A binder for this site on the large ribosomal subunit protein uL24 faces a mixed chemical problem: nonpolar side chains lie among charged residues and exposed backbone groups, which are costly to remove from water unless they find new partners. All structures and outcomes described here were computed, and none was measured.

Target sequence: MQKIRKGDNVVVLTGKDKGRTGEVIQVMPKEDRAVVRGVNMVKRHQRQTQAQEAGIINKEASLHISNIAIVDKDGKPTRVGFSVVDGKKVRVAKRSGEVIDG

Starting minibinder sequence: GNEELLAGDPEVMEILMDNFRNRVEEAEEAEEEGEERGFTRAEFRDFRDSLFEVNPEKARAFLRRYPRYQ

A model of the two together, with the target as the first chain:
Amino acid sequence: MQKIRKGDNVVVLTGKDKGRTGEVIQVMPKEDRAVVRGVNMVKRHQRQTQAQEAGIINKEASLHISNIAIVDKDGKPTRVGFSVVDGKKVRVAKRSGEVIDG
Amino acid sequence: GNEELLAGDPEVMEILMDNFRNRVEEAEEAEEEGEERGFTRAEFRDFRDSLFEVNPEKARAFLRRYPRYQ
């Protein structure tokens, strides 16, 4: 069961975007990478062509999942565990014991 | 802002150490199954740098447990 899923709120733990939070918009399980909205932004200069206007395109680049963490209800990073509630396996924040999937 | 909330939070270091342990276990399981999905030098360096950024003393002590990947 994946600990980080599309739609999760996460915080960046290290690097240039340390402390930034955002929603996971894509998970790349084979590469252990994820794309987080508004995090790890890169610029791409696009020269004018007959088909496209010149301009700067900003987009999120992927980052390794080991450098992000799920945030709990208080916005703090937490490890993720699993528990069974009413016969259903759910993610829980190990920091507080509270259910993440809420 | 949020960078200040991360500073001094012991859970951050625990998360990073747990991530490293899990990656090592994955690499050792792959090796046992004959798969070539070893822990690359670049991956190790990224984990090491992240650990040292958060807590150099714990990082040094923790990584001594894994001499194979250094």

Each mutation was made in the working design, meaning the best binder predicted up to that point.

## Design 1: S50N

S50N, in helix 2, had no appreciable effect on predicted binding and was not kept. Like serine, asparagine hydrogen-bonded to target Thr14 and Asn67 and rested against Thr14, so either small polar side chain appeared adequate.

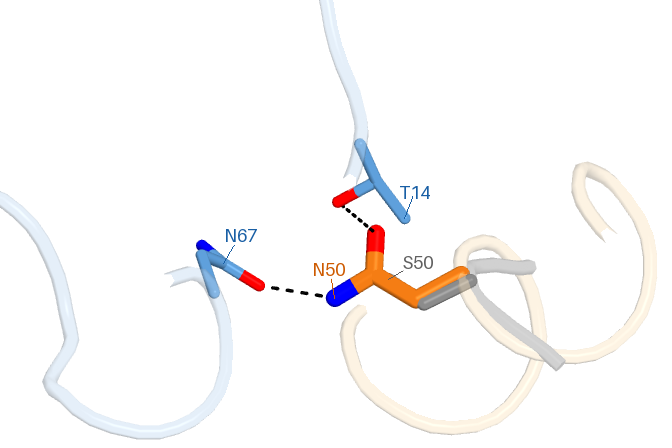
S50N beside target Thr14 and Asn67, with the old side chain gray, the new one orange and target residues blue. The close-ups each come from a single predicted structure, whose polar contacts are dashed; the text counts only contacts that most of the models share.

## Design 2: K58L

Given K58L in helix 3, the binder was predicted to bind about as before, and lysine was retained. Neither side chain engaged the target steadily. A salt bridge appeared elsewhere, between binder Asp18 and target Lys3, without evident benefit.

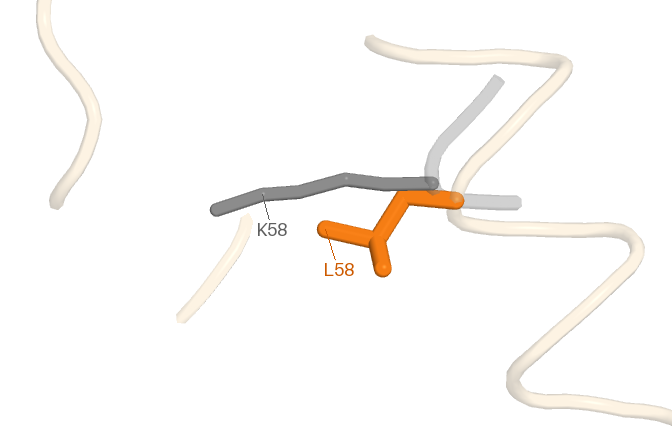
K58L, with no target residue near enough to be drawn.

## Design 3: N2S

N2S, in the N-terminal loop, made little difference to modelled complex formation and was set aside. Binder Asn2 had lain against target Gly19 and hydrogen-bonded to its backbone, whereas the shorter serine only grazed it. That bond apparently contributed little.

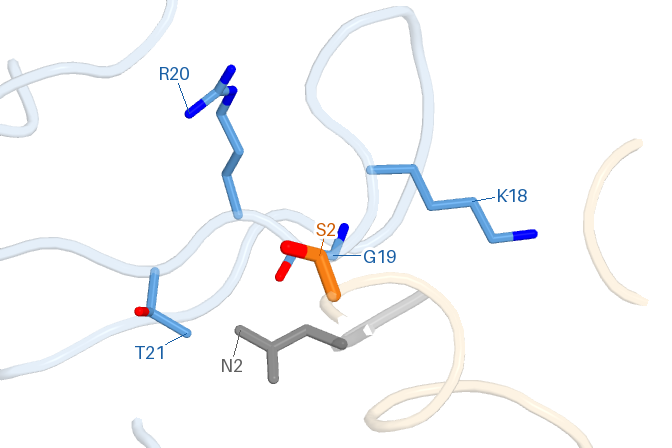
N2S near target Lys18, Gly19, Arg20 and Thr21.

## Design 4: E53D

The helix 2 variant E53D roughly tied with the working design on predicted affinity and did not replace it. The shorter aspartate kept the salt bridge to target Lys18 but lost glutamate's contact with Thr14 and its hydrogen bond to the Gly15 backbone. Preserving the charge may have been sufficient.

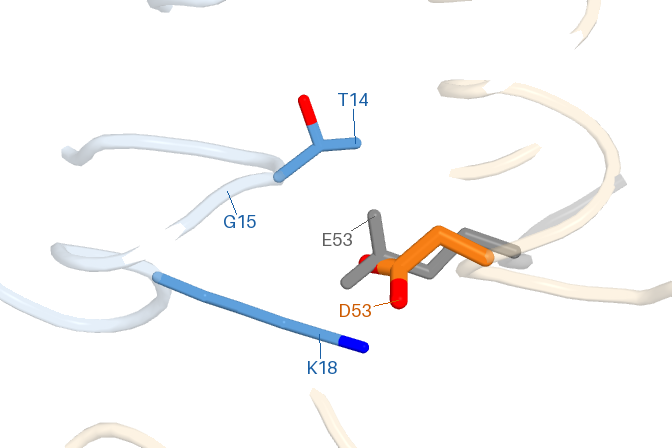
E53D with target Thr14, Gly15 and Lys18.

## Design 5: N2Q

Variant N2Q behaved in the model much like the working design and was not adopted. Glutamine still touched target Gly19, without the backbone hydrogen bond. The salt bridge from binder Glu53 to target Lys18 also disappeared, suggesting that it too was dispensable.

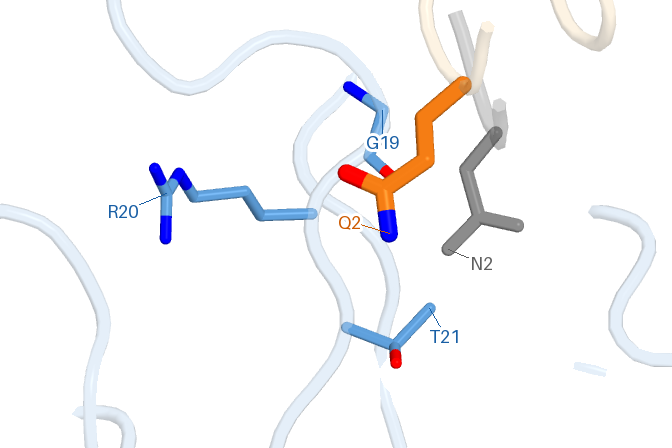
N2Q beside target Gly19, Arg20 and Thr21.

## Design 6: N22T

Swapping in N22T on helix 1 left predicted binding about equal, so asparagine stayed. Both side chains merely brushed target Lys3, consistent with a peripheral position. Binder Asp18 again paired with that lysine to no clear advantage.

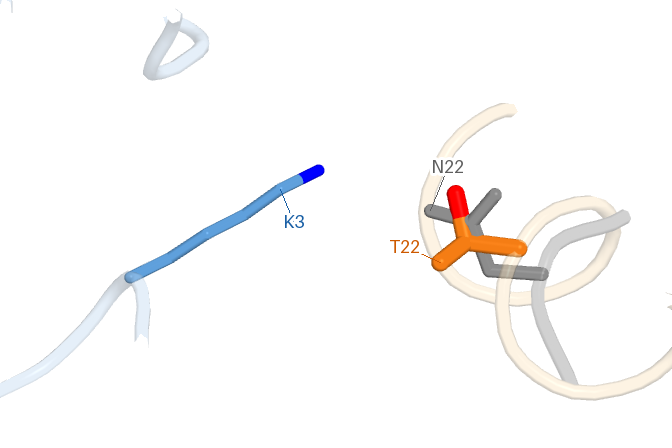
N22T near target Lys3.

## Design 7: I15V

I15V, in helix 1, was essentially neutral for predicted binding and was not carried forward. Binder Ile15 had nestled against target Leu13, Ala69, Pro77, Thr78 and Arg79. Valine, a carbon smaller, reached all but Pro77, so isoleucine's full bulk seemed unnecessary.

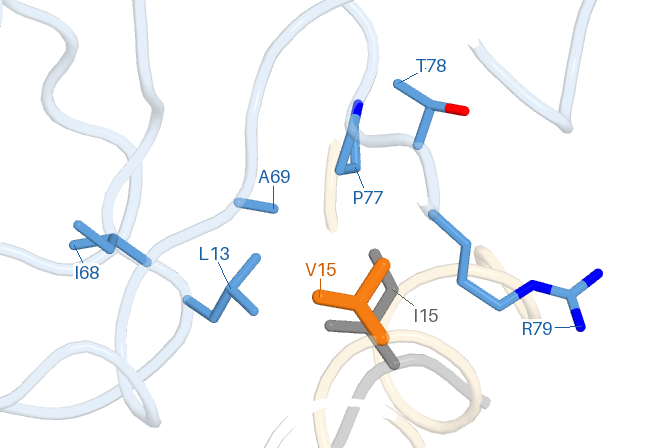
I15V among target Leu13, Ile68, Ala69, Pro77, Thr78 and Arg79.

## Design 8: N2G

With N2G, the binder was expected to bind much as before, and the starting sequence remained the working design. Glycine lost the hydrogen bond to target Gly19 and scarcely reached that residue, while binder Glu43 came near the similarly charged target Asp32. The tolerance of serine, glutamine and glycine suggested that position 2 mattered little.

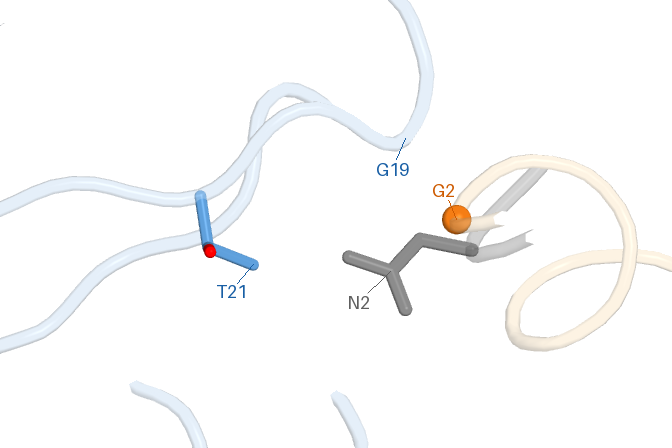
N2G with target Gly19 and Thr21.

## Design 9: I15Q

I15Q brought a large predicted gain in complex formation and entered the working design. Of isoleucine's contacts, glutamine retained those with target Ala69 and Arg79, and it added a hydrogen bond to the Arg79 backbone. An amide can satisfy a backbone polar group as neither isoleucine nor valine can, which may explain the gain.

The pose also shifted, so that bond may not have been the whole cause. Binder Glu11 settled against target Arg79, binder Asp18 formed a salt bridge with the same arginine, and binder Val12 moved from target Leu13 to Pro77. In the binder's loop, Asn2 lost its hydrogen bond to target Gly19, and Leu6 left target Pro77.

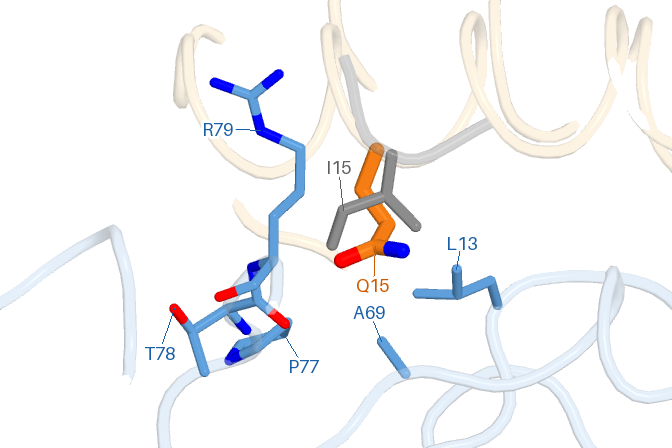
I15Q among target Leu13, Ala69, Pro77, Thr78 and Arg79.

## Design 10: E11Y

Against the working design, the helix 1 variant E11Y lost heavily on predicted affinity and was discarded. Binder Glu11 had held target Arg79 through packing, a salt bridge and a backbone hydrogen bond. Tyrosine preserved only the contact with target Arg95, and binder Glu14 also parted from Arg79. A neutral ring was presumably a poor substitute for a carboxylate beside these arginines.

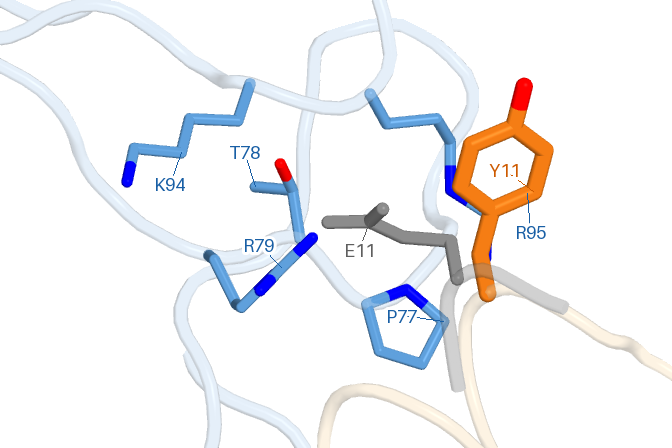
E11Y near target Pro77, Thr78, Arg79, Lys94 and Arg95.

## Design 11: L6F

The loop variant L6F behaved as an improved binder in the model and was carried forward alongside I15Q. Binder Leu6 by then had no stable hold on the target, whereas phenylalanine lay against target Leu13 and Pro77. The larger side chain probably reached nonpolar surface that leucine could not cover in the shifted pose.

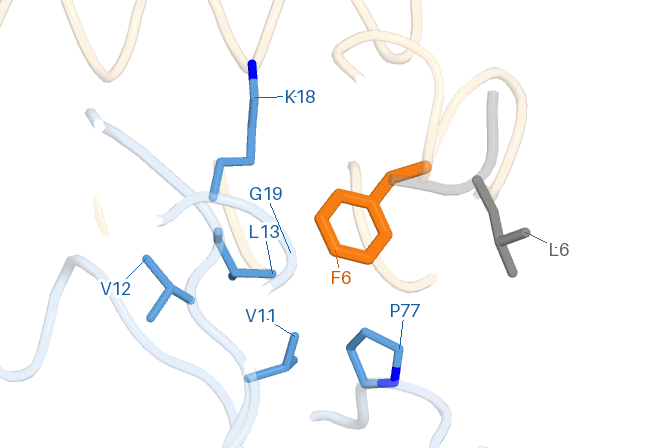
L6F with target Val11, Val12, Leu13, Lys18, Gly19 and Pro77.

## Design 12: D9N

Introducing D9N just before helix 1 left a weaker predicted binder, so aspartate was retained. Binder Asp9 had formed a salt bridge with target Arg95, while the similarly sized but neutral asparagine found no lasting partner, pointing to charge as the useful property. Among other changes, binder Phe6 moved from target Pro77 to Lys18 and Gly19, and binder Glu11 lost its packing against target Arg79.

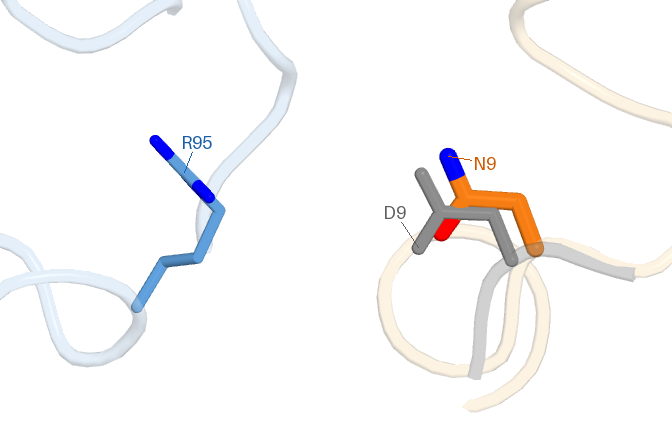
D9N beside target Arg95.

## Design 13: N19T

N19T, in helix 1, was strongly unfavorable for predicted binding and was rejected. Binder Asn19 had hydrogen-bonded to the backbones of target Ser66 and Ile68. Threonine only leaned on Ser66, probably because its short, branched side chain lacked the amide's reach and geometry. Binder Gln15 also switched its backbone partner from target Arg79 to Ile68, and binder Glu26 lost a hydrogen bond to target His64.

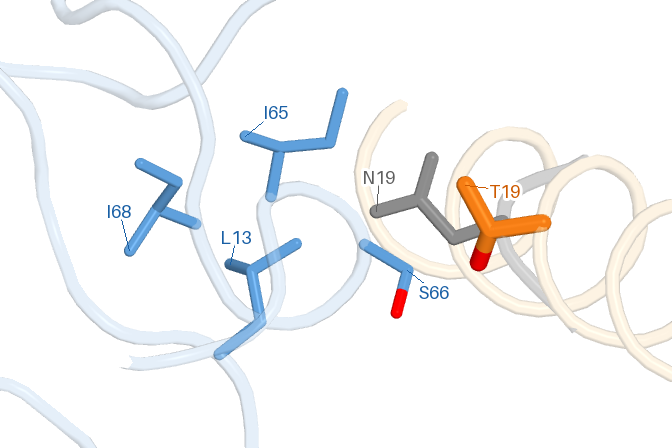
N19T with target Leu13, Ile65, Ser66 and Ile68.

## Design 14: E26Y

Given E26Y in helix 1, the binder was predicted to bind worse, and the mutation was dropped. Binder Glu26 had sat close to the negative target Asp32 while hydrogen-bonding to target His64. Tyrosine removed the like-charge pairing and still touched both residues, but hydrogen-bonded to the target Glu31 backbone instead. The His64 bond may have been worth more than relief from repulsion.

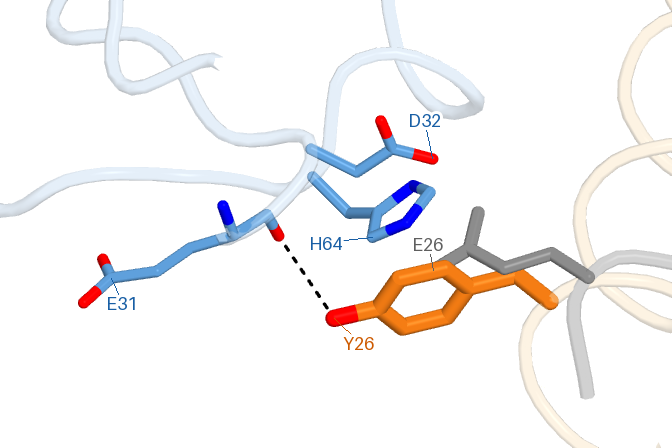
E26Y beside target Glu31, Asp32 and His64.

## Design 15: R23E

The helix 1 charge reversal R23E caused a predicted loss in complex formation and was not kept. Binder Arg23 had rested on target His64, whereas glutamate contacted and hydrogen-bonded to target Ser66. Binder Phe39 gained contact with both, but binder Gln15 lost its hold on target Ala69 and the Arg79 backbone, and binder Glu14 left Arg79. These distant losses plausibly outweighed the local gains.

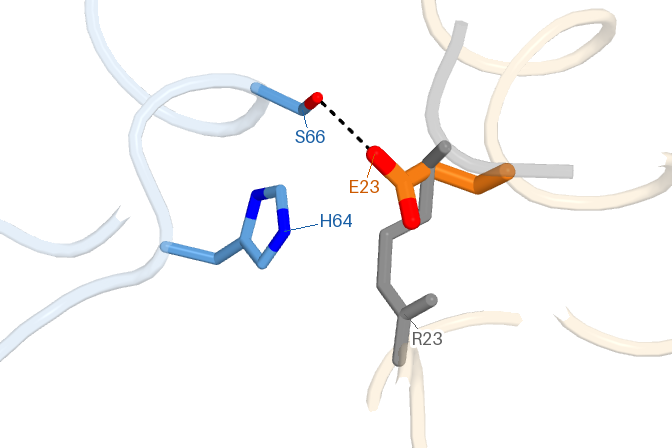
R23E with target His64 and Ser66.

## Design 16: E11W

The E11W variant fell far behind the working design on predicted affinity and was discarded. It could not be placed reliably on the target, so its contacts offered no explanation. As with tyrosine, a bulky aromatic group had replaced the carboxylate that engaged target Arg79, a plausible common cause.

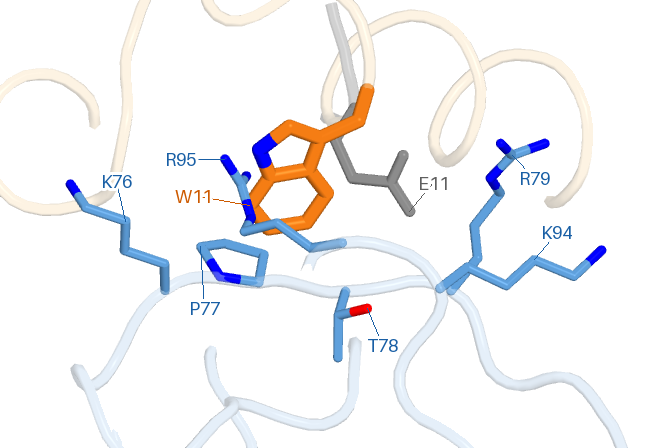
E11W laid onto the earlier design's pose, near target Lys76, Pro77, Thr78, Arg79, Lys94 and Arg95.

## The final design

The best design combined I15Q and L6F. It was predicted to bind far better than the starting minibinder, and its interface was modelled with confidence.

Final sequence: GNEELFAGDPEVMEQLMDNFRNRVEEAEEAEEEGEERGFTRAEFRDFRDSLFEVNPEKARAFLRRYPRYQ

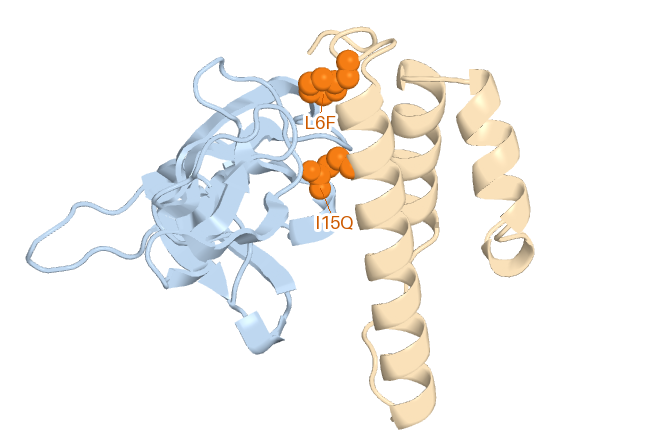
The final complex, with the target pale blue, the binder pale orange and the side chains changed by L6F and I15Q as orange spheres.

## What the target favored

The predictions favored an interface carried by polar side chains on helix 1. Amides suited binder positions 15 and 19, with glutamine meeting the target backbone at Arg79 and asparagine meeting it at Ser66 and Ile68. Carboxylates at binder positions 9 and 11 complemented target Arg95 and Arg79, and phenylalanine at position 6 covered target Leu13 and Pro77. Binder Arg23 and Glu26, both against target His64, were preferred to the replacements tried.

The predictions argued most strongly against aromatic residues at binder position 11 and threonine at 19, and also against neutralizing Asp9, reversing the charge of Arg23 or placing tyrosine at 26. Binder positions 2, 22, 50, 53 and 58 tolerated the mutations tried, although these were examined only in the starting design.